The binder covered an exposed β-strand of a bacterial DUF190 domain-containing protein, along with parts of the helices on either side. This surface offered backbone groups for strand pairing and hydrophobic side chains bordered by charged ones.

Target sequence: MKLAGEGKLLRIFLGESDKVDHRPLYEVLVESAKKNGLAGATVLRGIEGFGANSRVIHTAKILRLSEDLPIVVEIVDAEDKIKEFLPSVDDLFEKSGSGGMVTIERADIVRYSPGKKQKG

The starting design, a 94-residue minibinder, laid its third strand along that target strand and rested its first helix nearby.

Starting sequence: GERVIIKGKMLKLEIKGEDYEMEGYFKKPNNEYTKEEIKEFLRFMLEMAQANMPGKKKKVTLDNPEVKEIFDEVKDEFNDEYEVEVKDEDEEEQ

This is the structural model for those sequences.
């Protein structure tokens, strides 16, 4: 097990139909994360949800920024990597002309190592 | 189109507790926000904070005084205690 480390969970909330230069915004976000050296990115498609108070269905649909199904891009990395990436996220939202929400919360990374492939 | 209350920048909120912290940013096209949209953003953030720190006192930092008034309305929907601070990151008035 690698040394436990404090990191951050970045969540980027957007609409499925958001575009940058005719490409899905979620796709461009993932590519940008890879180019910026982030450890990885996962795209999740939300169907519907609610919070503890049961007043709000989460995602971009609730925020009226997109009429599409919500998409969440999740990235876990060191804080400095996450903070360095935020300007790129903002730039992509600007280029898309769309809106969304971004959250960052603490994550305790129990194991974090680059992929290690077993080769014959 | 709802009535615009805040414009010109992304809304930022930070929530901290003993063992948890979260930052949130809300951006709309044209950076124009209605009161109801801001409430929805704040509710989302507070719901996540409550889920992660149930019953714990939380320190909330806002980057806009106008959002503070809206936050005060929304926080009454929650049973947690909040210590609220506004950091005037936009020192430009106009």
């Amino acid at each position: 097990m690698k040394l436990a480390g404090e990191g951050k969970l970045l969540r980027i909330f957007l609409g499925e139909s958001d575009k940058v230069d005719h490409r899905p915004l979620y796709e461009v976000l993932v590519e940008s994360a890879k180019k910026n050296g982030l450890a990885g990115a996962t795209v999740l498609r939300g169907i519907e949800g609610f919070g503890a108070n049961s007043r709000v269905i989460h995602t971009a649909k609730i925020l009226r920024l997109s009429e599409d199904l919500p998409i969440v891009v999740e990235i876990v990395d060191a804080e400095d990597k996450i903070k360095e990436f935020l300007p790129s996220v903002d730039d992509l939202f600007e280029k898309s002309g769309s809106g969304g929400m971004v959250t960052i919360e603490r994550a305790d990374i129990v194991r974090y190592s680059p992929g290690k492939k077993q080769k014959g | 189109g709802e009535r615009v209350i805040i414009k010109g920048k992304m809304l930022k909120l930070e929530i901290k507790g003993e063992d948890y912290e979260m930052e949130g940013y809300f951006k709309k096209p044209n950076n124009e926000y209605t009161k109801e949209e801001i409430k929805e953003f704040l509710r989302f953030m507070l719901e996540m904070a409550q889920a992660n720190m149930p019953g714990k006192k939380k320190k909330v930092t806002l980057d806009n005084p106008e959002v503070k008034e809206i936050f005060d309305e929304v926080k009454d929907e929650f049973n947690d205690e909040y210590e609220v601070e506004v950091k005037d990151e936009d020192e430009e008035e106009q």

All structures and outcomes here come from computation, and no affinity was measured. Each mutant was compared with its parent, the best design so far, and its changes were carried forward only where stated.

## G24->N

Binder G24, midway along the pairing strand, made only light contact with target V102 and T103. Asparagine there gave a much poorer predicted binder. The mutant could not be placed reliably on the target, perhaps because the paired strands left no room for the added side chain.

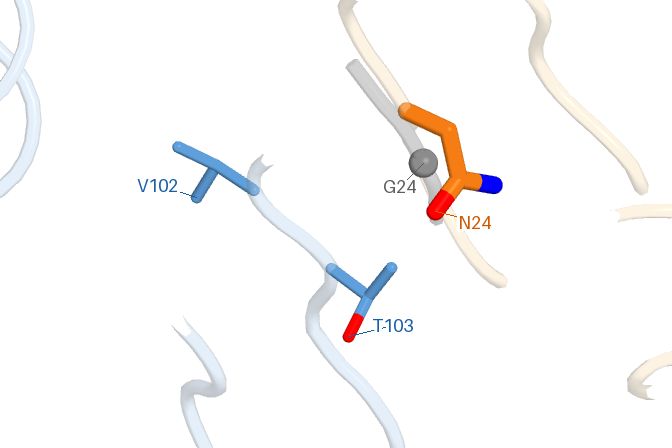
G24->N beside target V102 and T103, with the old residue in gray, the new in orange and the target's in blue. In every panel, a dashed line is a polar contact in that particular model; the discussion ignores those that don't recur across predictions.

## Y20->R

In the loop before the pairing strand, binder Y20 lay against target E105 and hydrogen-bonded to it. With arginine, predicted affinity was higher, and this mutant became the parent. R20 rested on target R106 despite their like charges, and binder E21 lost its salt bridge to target K8, so the contacts did not explain the gain.

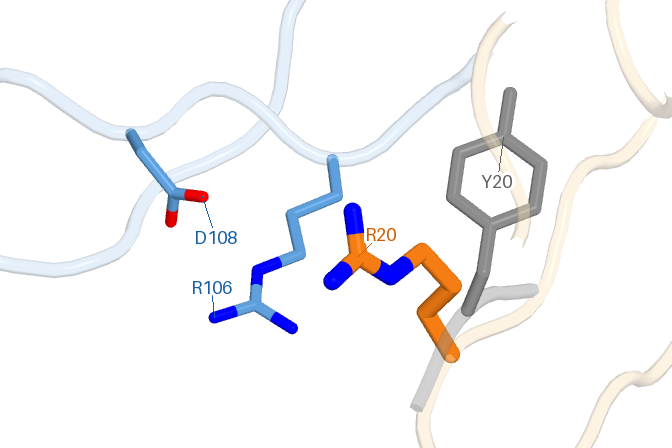
Y20->R near target R106 and D108, with the old binder laid onto the new pose.

## F44->L

From the binder's first helix, F44 pressed against target F13 and M101. Predicted binding was weaker with leucine. L44 still reached M101 but not F13, suggesting that the larger aromatic ring was needed to span both.

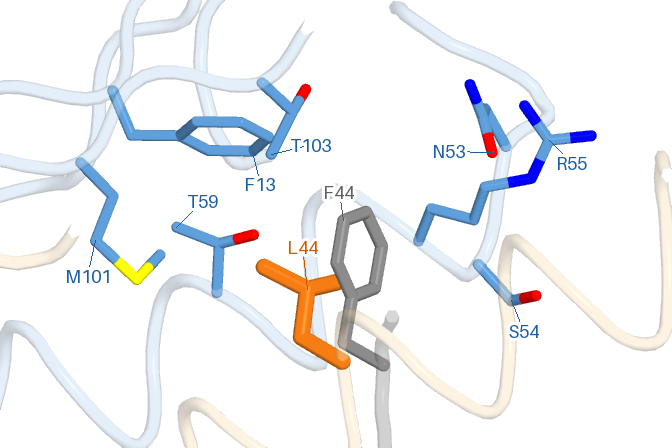
F44->L among target residues including F13, M101 and T103.

## R20->F

Phenylalanine replaced the binder's loop arginine, which had leaned on target R106. Predicted affinity was about the same. F20 only grazed target E105. Since a neutral ring served as well as arginine, the earlier gain may have come from removing tyrosine's hydroxyl rather than adding a charge.

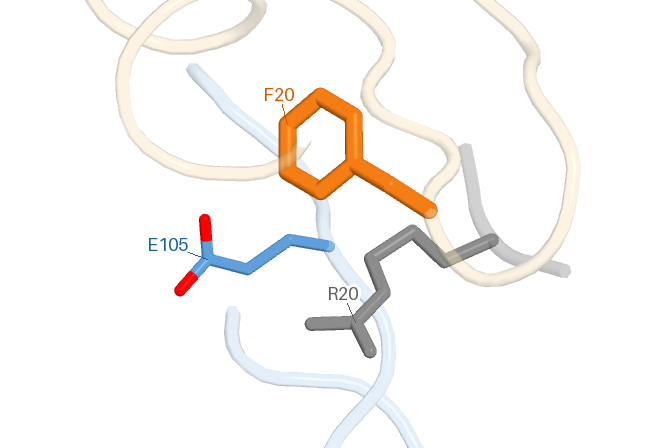
R20->F near target E105, with the old binder laid onto the new pose.

## M10->R + Y25->F

M10, on the binder's second strand, brushed target D90, while binder Y25 lay against target V102 and paired with its backbone. Together the changes were expected to reduce affinity sharply. No dependable pose emerged. Losing the Y25 hydroxyl may have mattered, but neither change was tested alone.

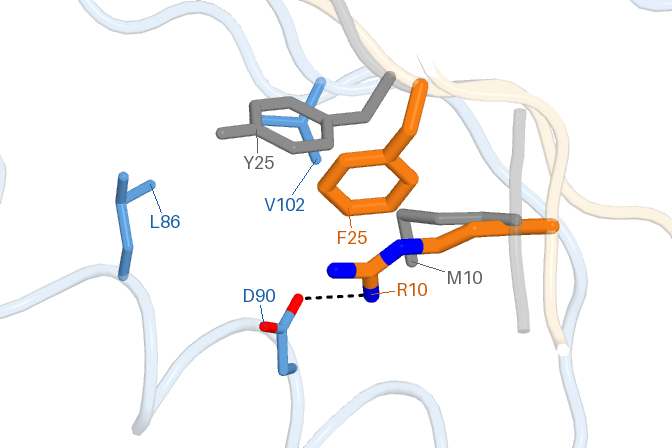
M10->R + Y25->F with target L86, D90 and V102.

## K27->Y

Near the end of the pairing strand, binder K27 formed a salt bridge with target E94 and a backbone hydrogen bond with target G100. The tyrosine mutant was a better predicted binder and became the parent.

Y27 kept the backbone bond, hydrogen-bonded to target D90 and nestled against target D90, F93, G99, G100 and V102. A broad ring with a polar tip probably suited this largely nonpolar patch and its acidic rim better than a flexible lysine did.

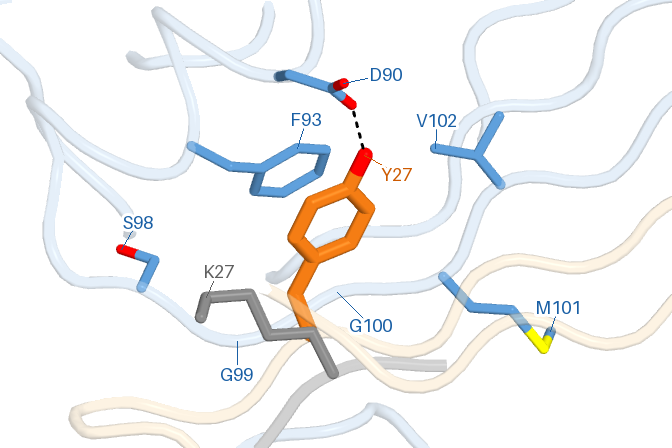
K27->Y with target residues including D90, F93, G100 and V102.

## E23->I

Binder E23 lay against target I104, paired with its backbone and made a salt bridge to target K83. Isoleucine left predicted binding far weaker. The binder shifted: I23 paired with target V102 instead, and binder Y27 lost contact with target F93 and G99. The slipped strand pairing was a likely cause.

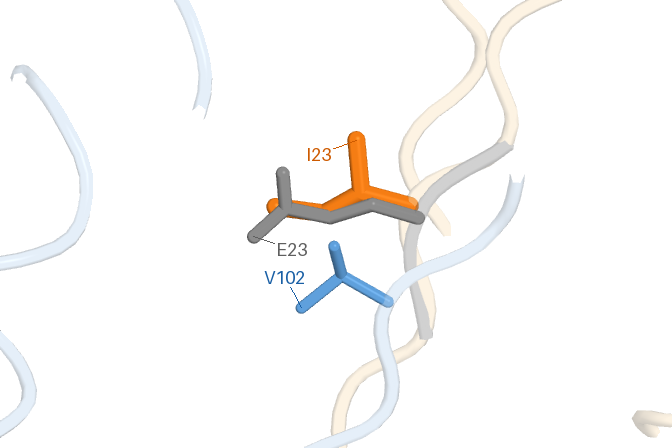
E23->I by target V102, with the old binder laid onto the new pose.

## F26->H

In the parent, F26 of the pairing strand only skimmed target G100. Predicted affinity was much lower with histidine. H26 settled against target M101, and binder Y27 lost contact with target G99. The more polar ring may have been a poor match for these hydrophobic surroundings.

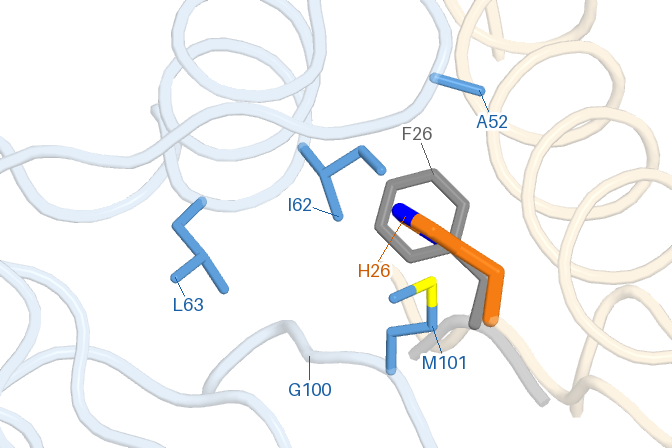
F26->H among target residues including I62, L63, G100 and M101.

## Y25->E + E47->T

Binder Y25 sat on target V102 and paired with its backbone, whereas E47, on the binder's helix, had no lasting target contact. This double mutant was a far poorer predicted binder, and its position on the target was uncertain. Putting a charge in place of a ring beside V102 was a plausible cause, although E47->T could have contributed.

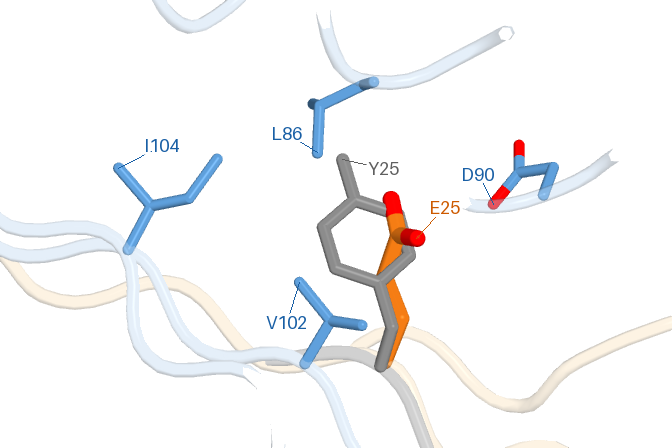
Y25->E with target L86, D90, V102 and I104.

## M22->I + A51->E

On the pairing strand, binder M22 touched target E105, while A51 on the binder's helix had no steady partner. The pair was expected to enhance affinity, and both changes passed into the parent.

I22 kept the E105 contact, and E51 gained a salt bridge to target R55. That charge pairing may have helped, as may isoleucine's preference for strands, but their contributions were not separated.

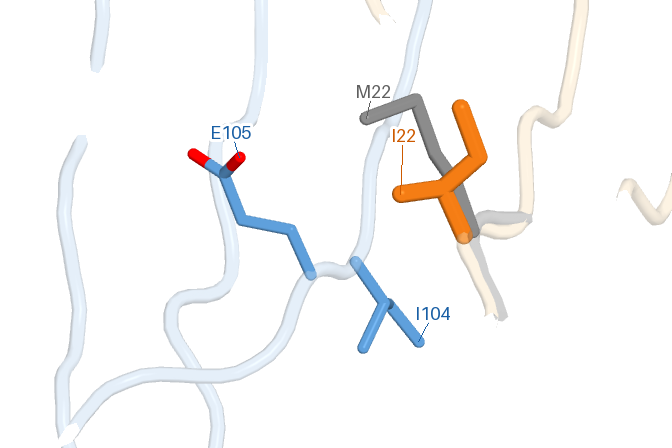
M22->I beside target I104 and E105.

## F44->Q

Glutamine replaced the binder's helix phenylalanine, which covered target F13 and M101. Predicted affinity was lower. Q44 instead met target H58, T59 and I62, hydrogen-bonding to T59, and binder I22 lost contact with target E105. As with leucine, giving up the ring's reach across F13 and M101 seemed costly.

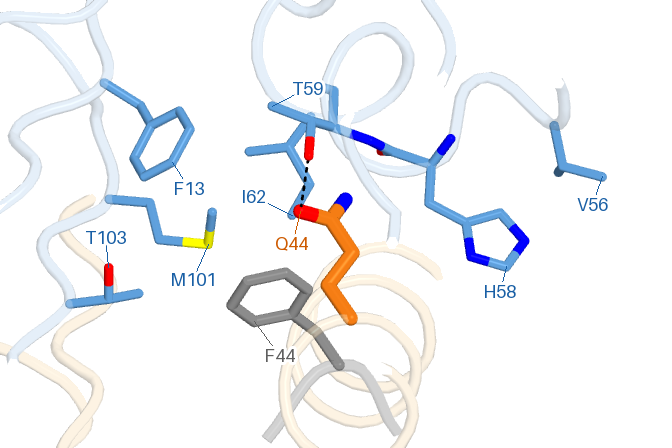
F44->Q among target residues including F13, H58, T59, I62 and M101.

## Y27->K

This change restored lysine where binder Y27 contacted target D90, F93, G100 and V102. Predicted binding became much weaker. The salt bridge to target E94 returned and the backbone bond held, but the ring's contacts vanished. Although contacts elsewhere also shifted, the reversal supported the value of tyrosine here.

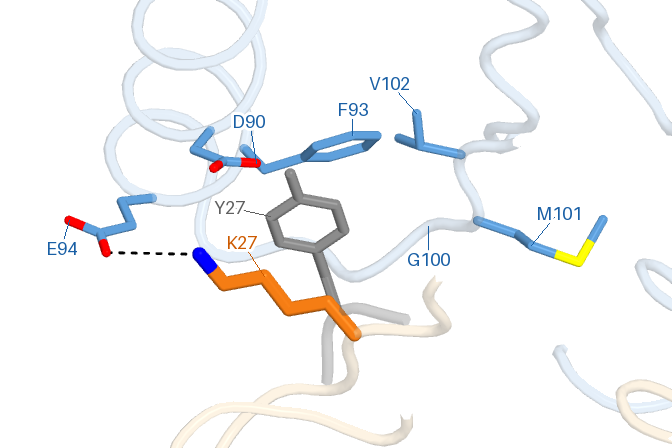
Y27->K with target residues including D90, F93, E94 and V102.

## E23->T

Threonine took the place of binder E23, the partner of target K83 and I104. Predicted affinity was essentially unchanged. T23 lost the salt bridge but kept the backbone bond to I104. Threonine is branched like isoleucine, so neither branching nor the lost charge alone explained the earlier result, and preserving the strand alignment probably mattered more.

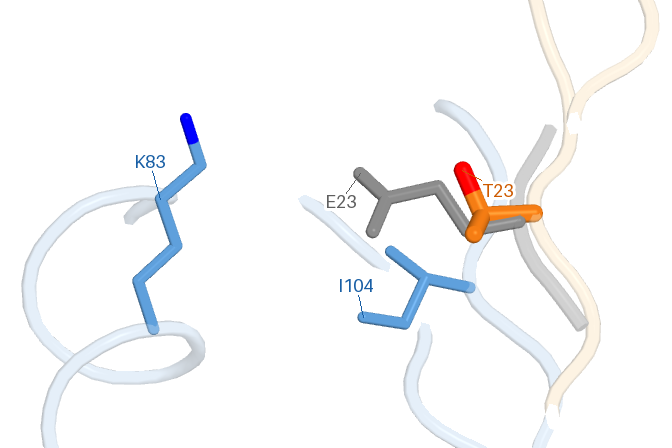
E23->T beside target K83 and I104.

## E47->Q + N52->R

Both changes fell on the binder's helix, where E47 grazed target R55 and N52 hydrogen-bonded to target E105. Predicted binding stayed level. Q47 found no steady partner. R52 formed a salt bridge with E105 but approached target R11 and R55, so attraction and repulsion may have cancelled.

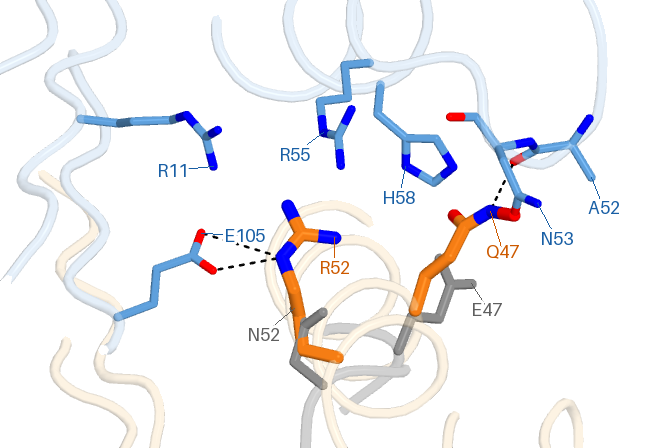
E47->Q + N52->R with target residues including R11, R55 and E105.

## M10->K

Binder M10, in faint contact with target D90, became lysine. The mutant was a comparable predicted binder to its parent. K10 made a salt bridge to D90 while binder D19 lost one to target R106, possibly an even trade. Positive charge at this position thus seemed unlikely, by itself, to explain the M10->R + Y25->F result.

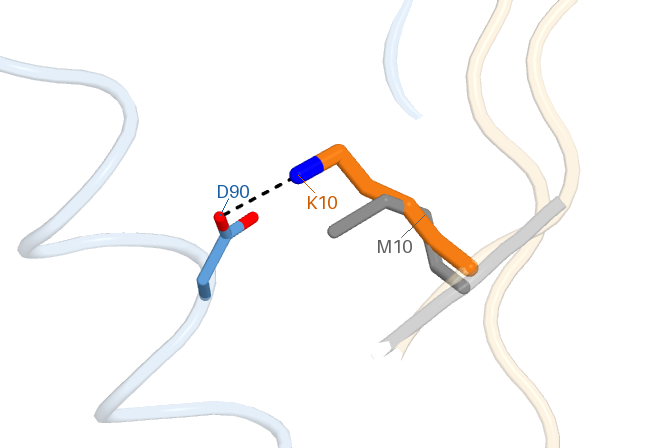
M10->K beside target D90.

## Y33->F

Y33, on the binder's fourth strand, had no persistent contact with the target. Removing its hydroxyl made little difference to predicted affinity. F33 also stayed clear of the interface, which was the likely reason.

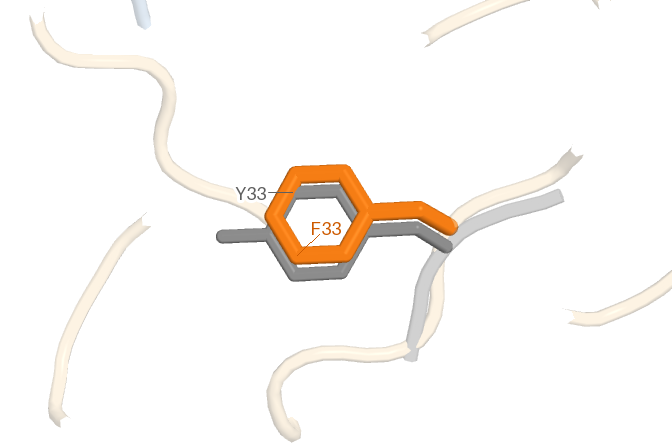
Y33->F, with no target residue close enough to draw.

## N52->R

Arginine again replaced binder N52, the hydrogen-bond partner of target E105, this time alone. Predicted binding was much as before. R52 bridged to E105 near the positive target residues R11 and R55, and binder D19 lost its salt bridge to target R106. The new attraction again appeared to be offset.

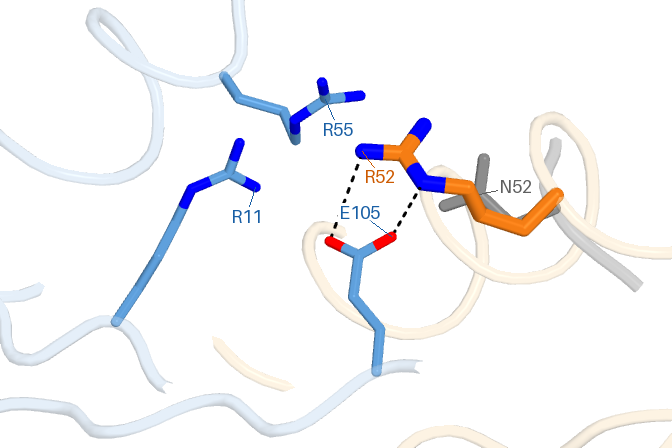
N52->R with target R11, R55 and E105.

## E21->M + E47->L

Binder E21 began the pairing strand near the like-charged target E79, and binder E47 lightly touched target R55. Making both hydrophobic was expected to reduce affinity greatly.

M21 only brushed target I104, E105 and R106, L47 had no steady partner, and binder F26 lost contact with target L63. Leaving greasy side chains with little to cover may have hurt, but the contacts did not account for so large a drop or single out either change.

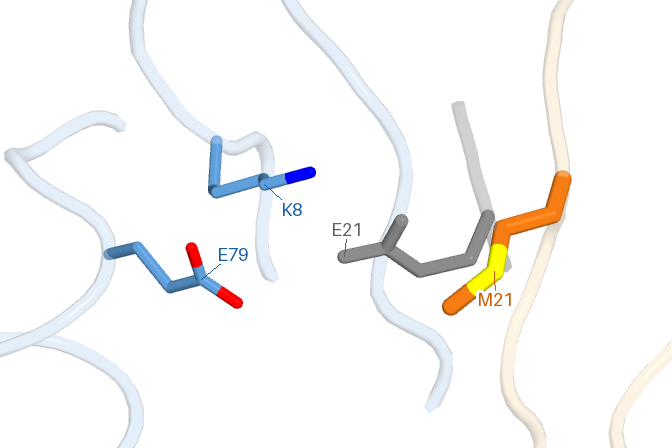
E21->M near target K8 and E79.

## F26->L

In this parent, binder F26 rested on target L63. Leucine left predicted affinity about where it was. L26 made slight contact with target G100 and M101, and binder P29 gained contact with target G99. Set beside histidine, this suggested that hydrophobic character mattered more here than a ring.

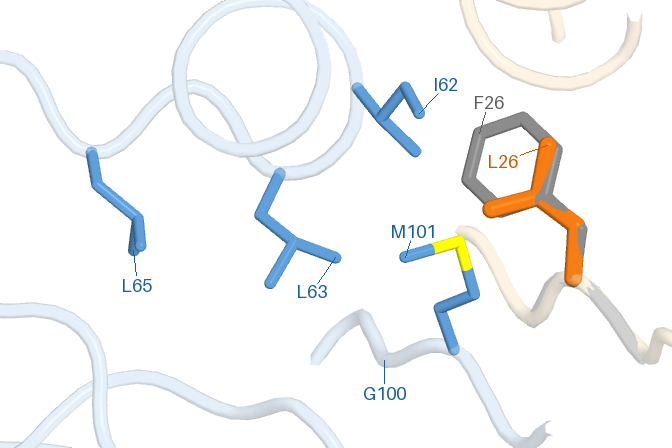
F26->L among target I62, L63, L65, G100 and M101.

## What the predictions favored

The best design carried Y20->R + M22->I + K27->Y + A51->E. It was a far better predicted binder than the start, with a confidently modelled interface.

Final sequence: GERVIIKGKMLKLEIKGEDREIEGYFYKPNNEYTKEEIKEFLRFMLEMAQENMPGKKKKVTLDNPEVKEIFDEVKDEFNDEYEVEVKDEDEEEQ

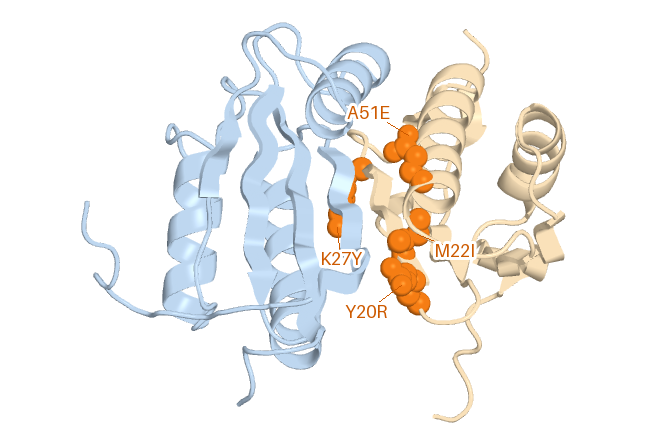
The final complex, with the target in pale blue, the binder in pale orange and side chains that differ from the start as orange spheres.

The predictions favored a binder strand whose positions 23, 25 and 27 paired with the backbone of target I104, V102 and G100. Tyrosine at 27 was the clearest side-chain gain, covering target F93 and V102 while hydrogen-bonding to target D90. Along the same binder strand, glutamate or threonine suited 23, glycine was preferred over asparagine at 24, and hydrophobic phenylalanine or leucine suited 26. Y25 looked worth keeping, though it was changed only in pairs.

On the binder's helix, the predictions favored aromatic F44 over target F13 and M101, and E51 facing target R55, the latter tested only alongside binder I22. In the loop, arginine or phenylalanine at 20 was preferable to tyrosine. New salt bridges from binder positions 10 and 52 brought no net gain. The predictions argued against isoleucine at 23, a polar ring at 26, losing the rings at 27 or 44, and making 21 and 47 hydrophobic together.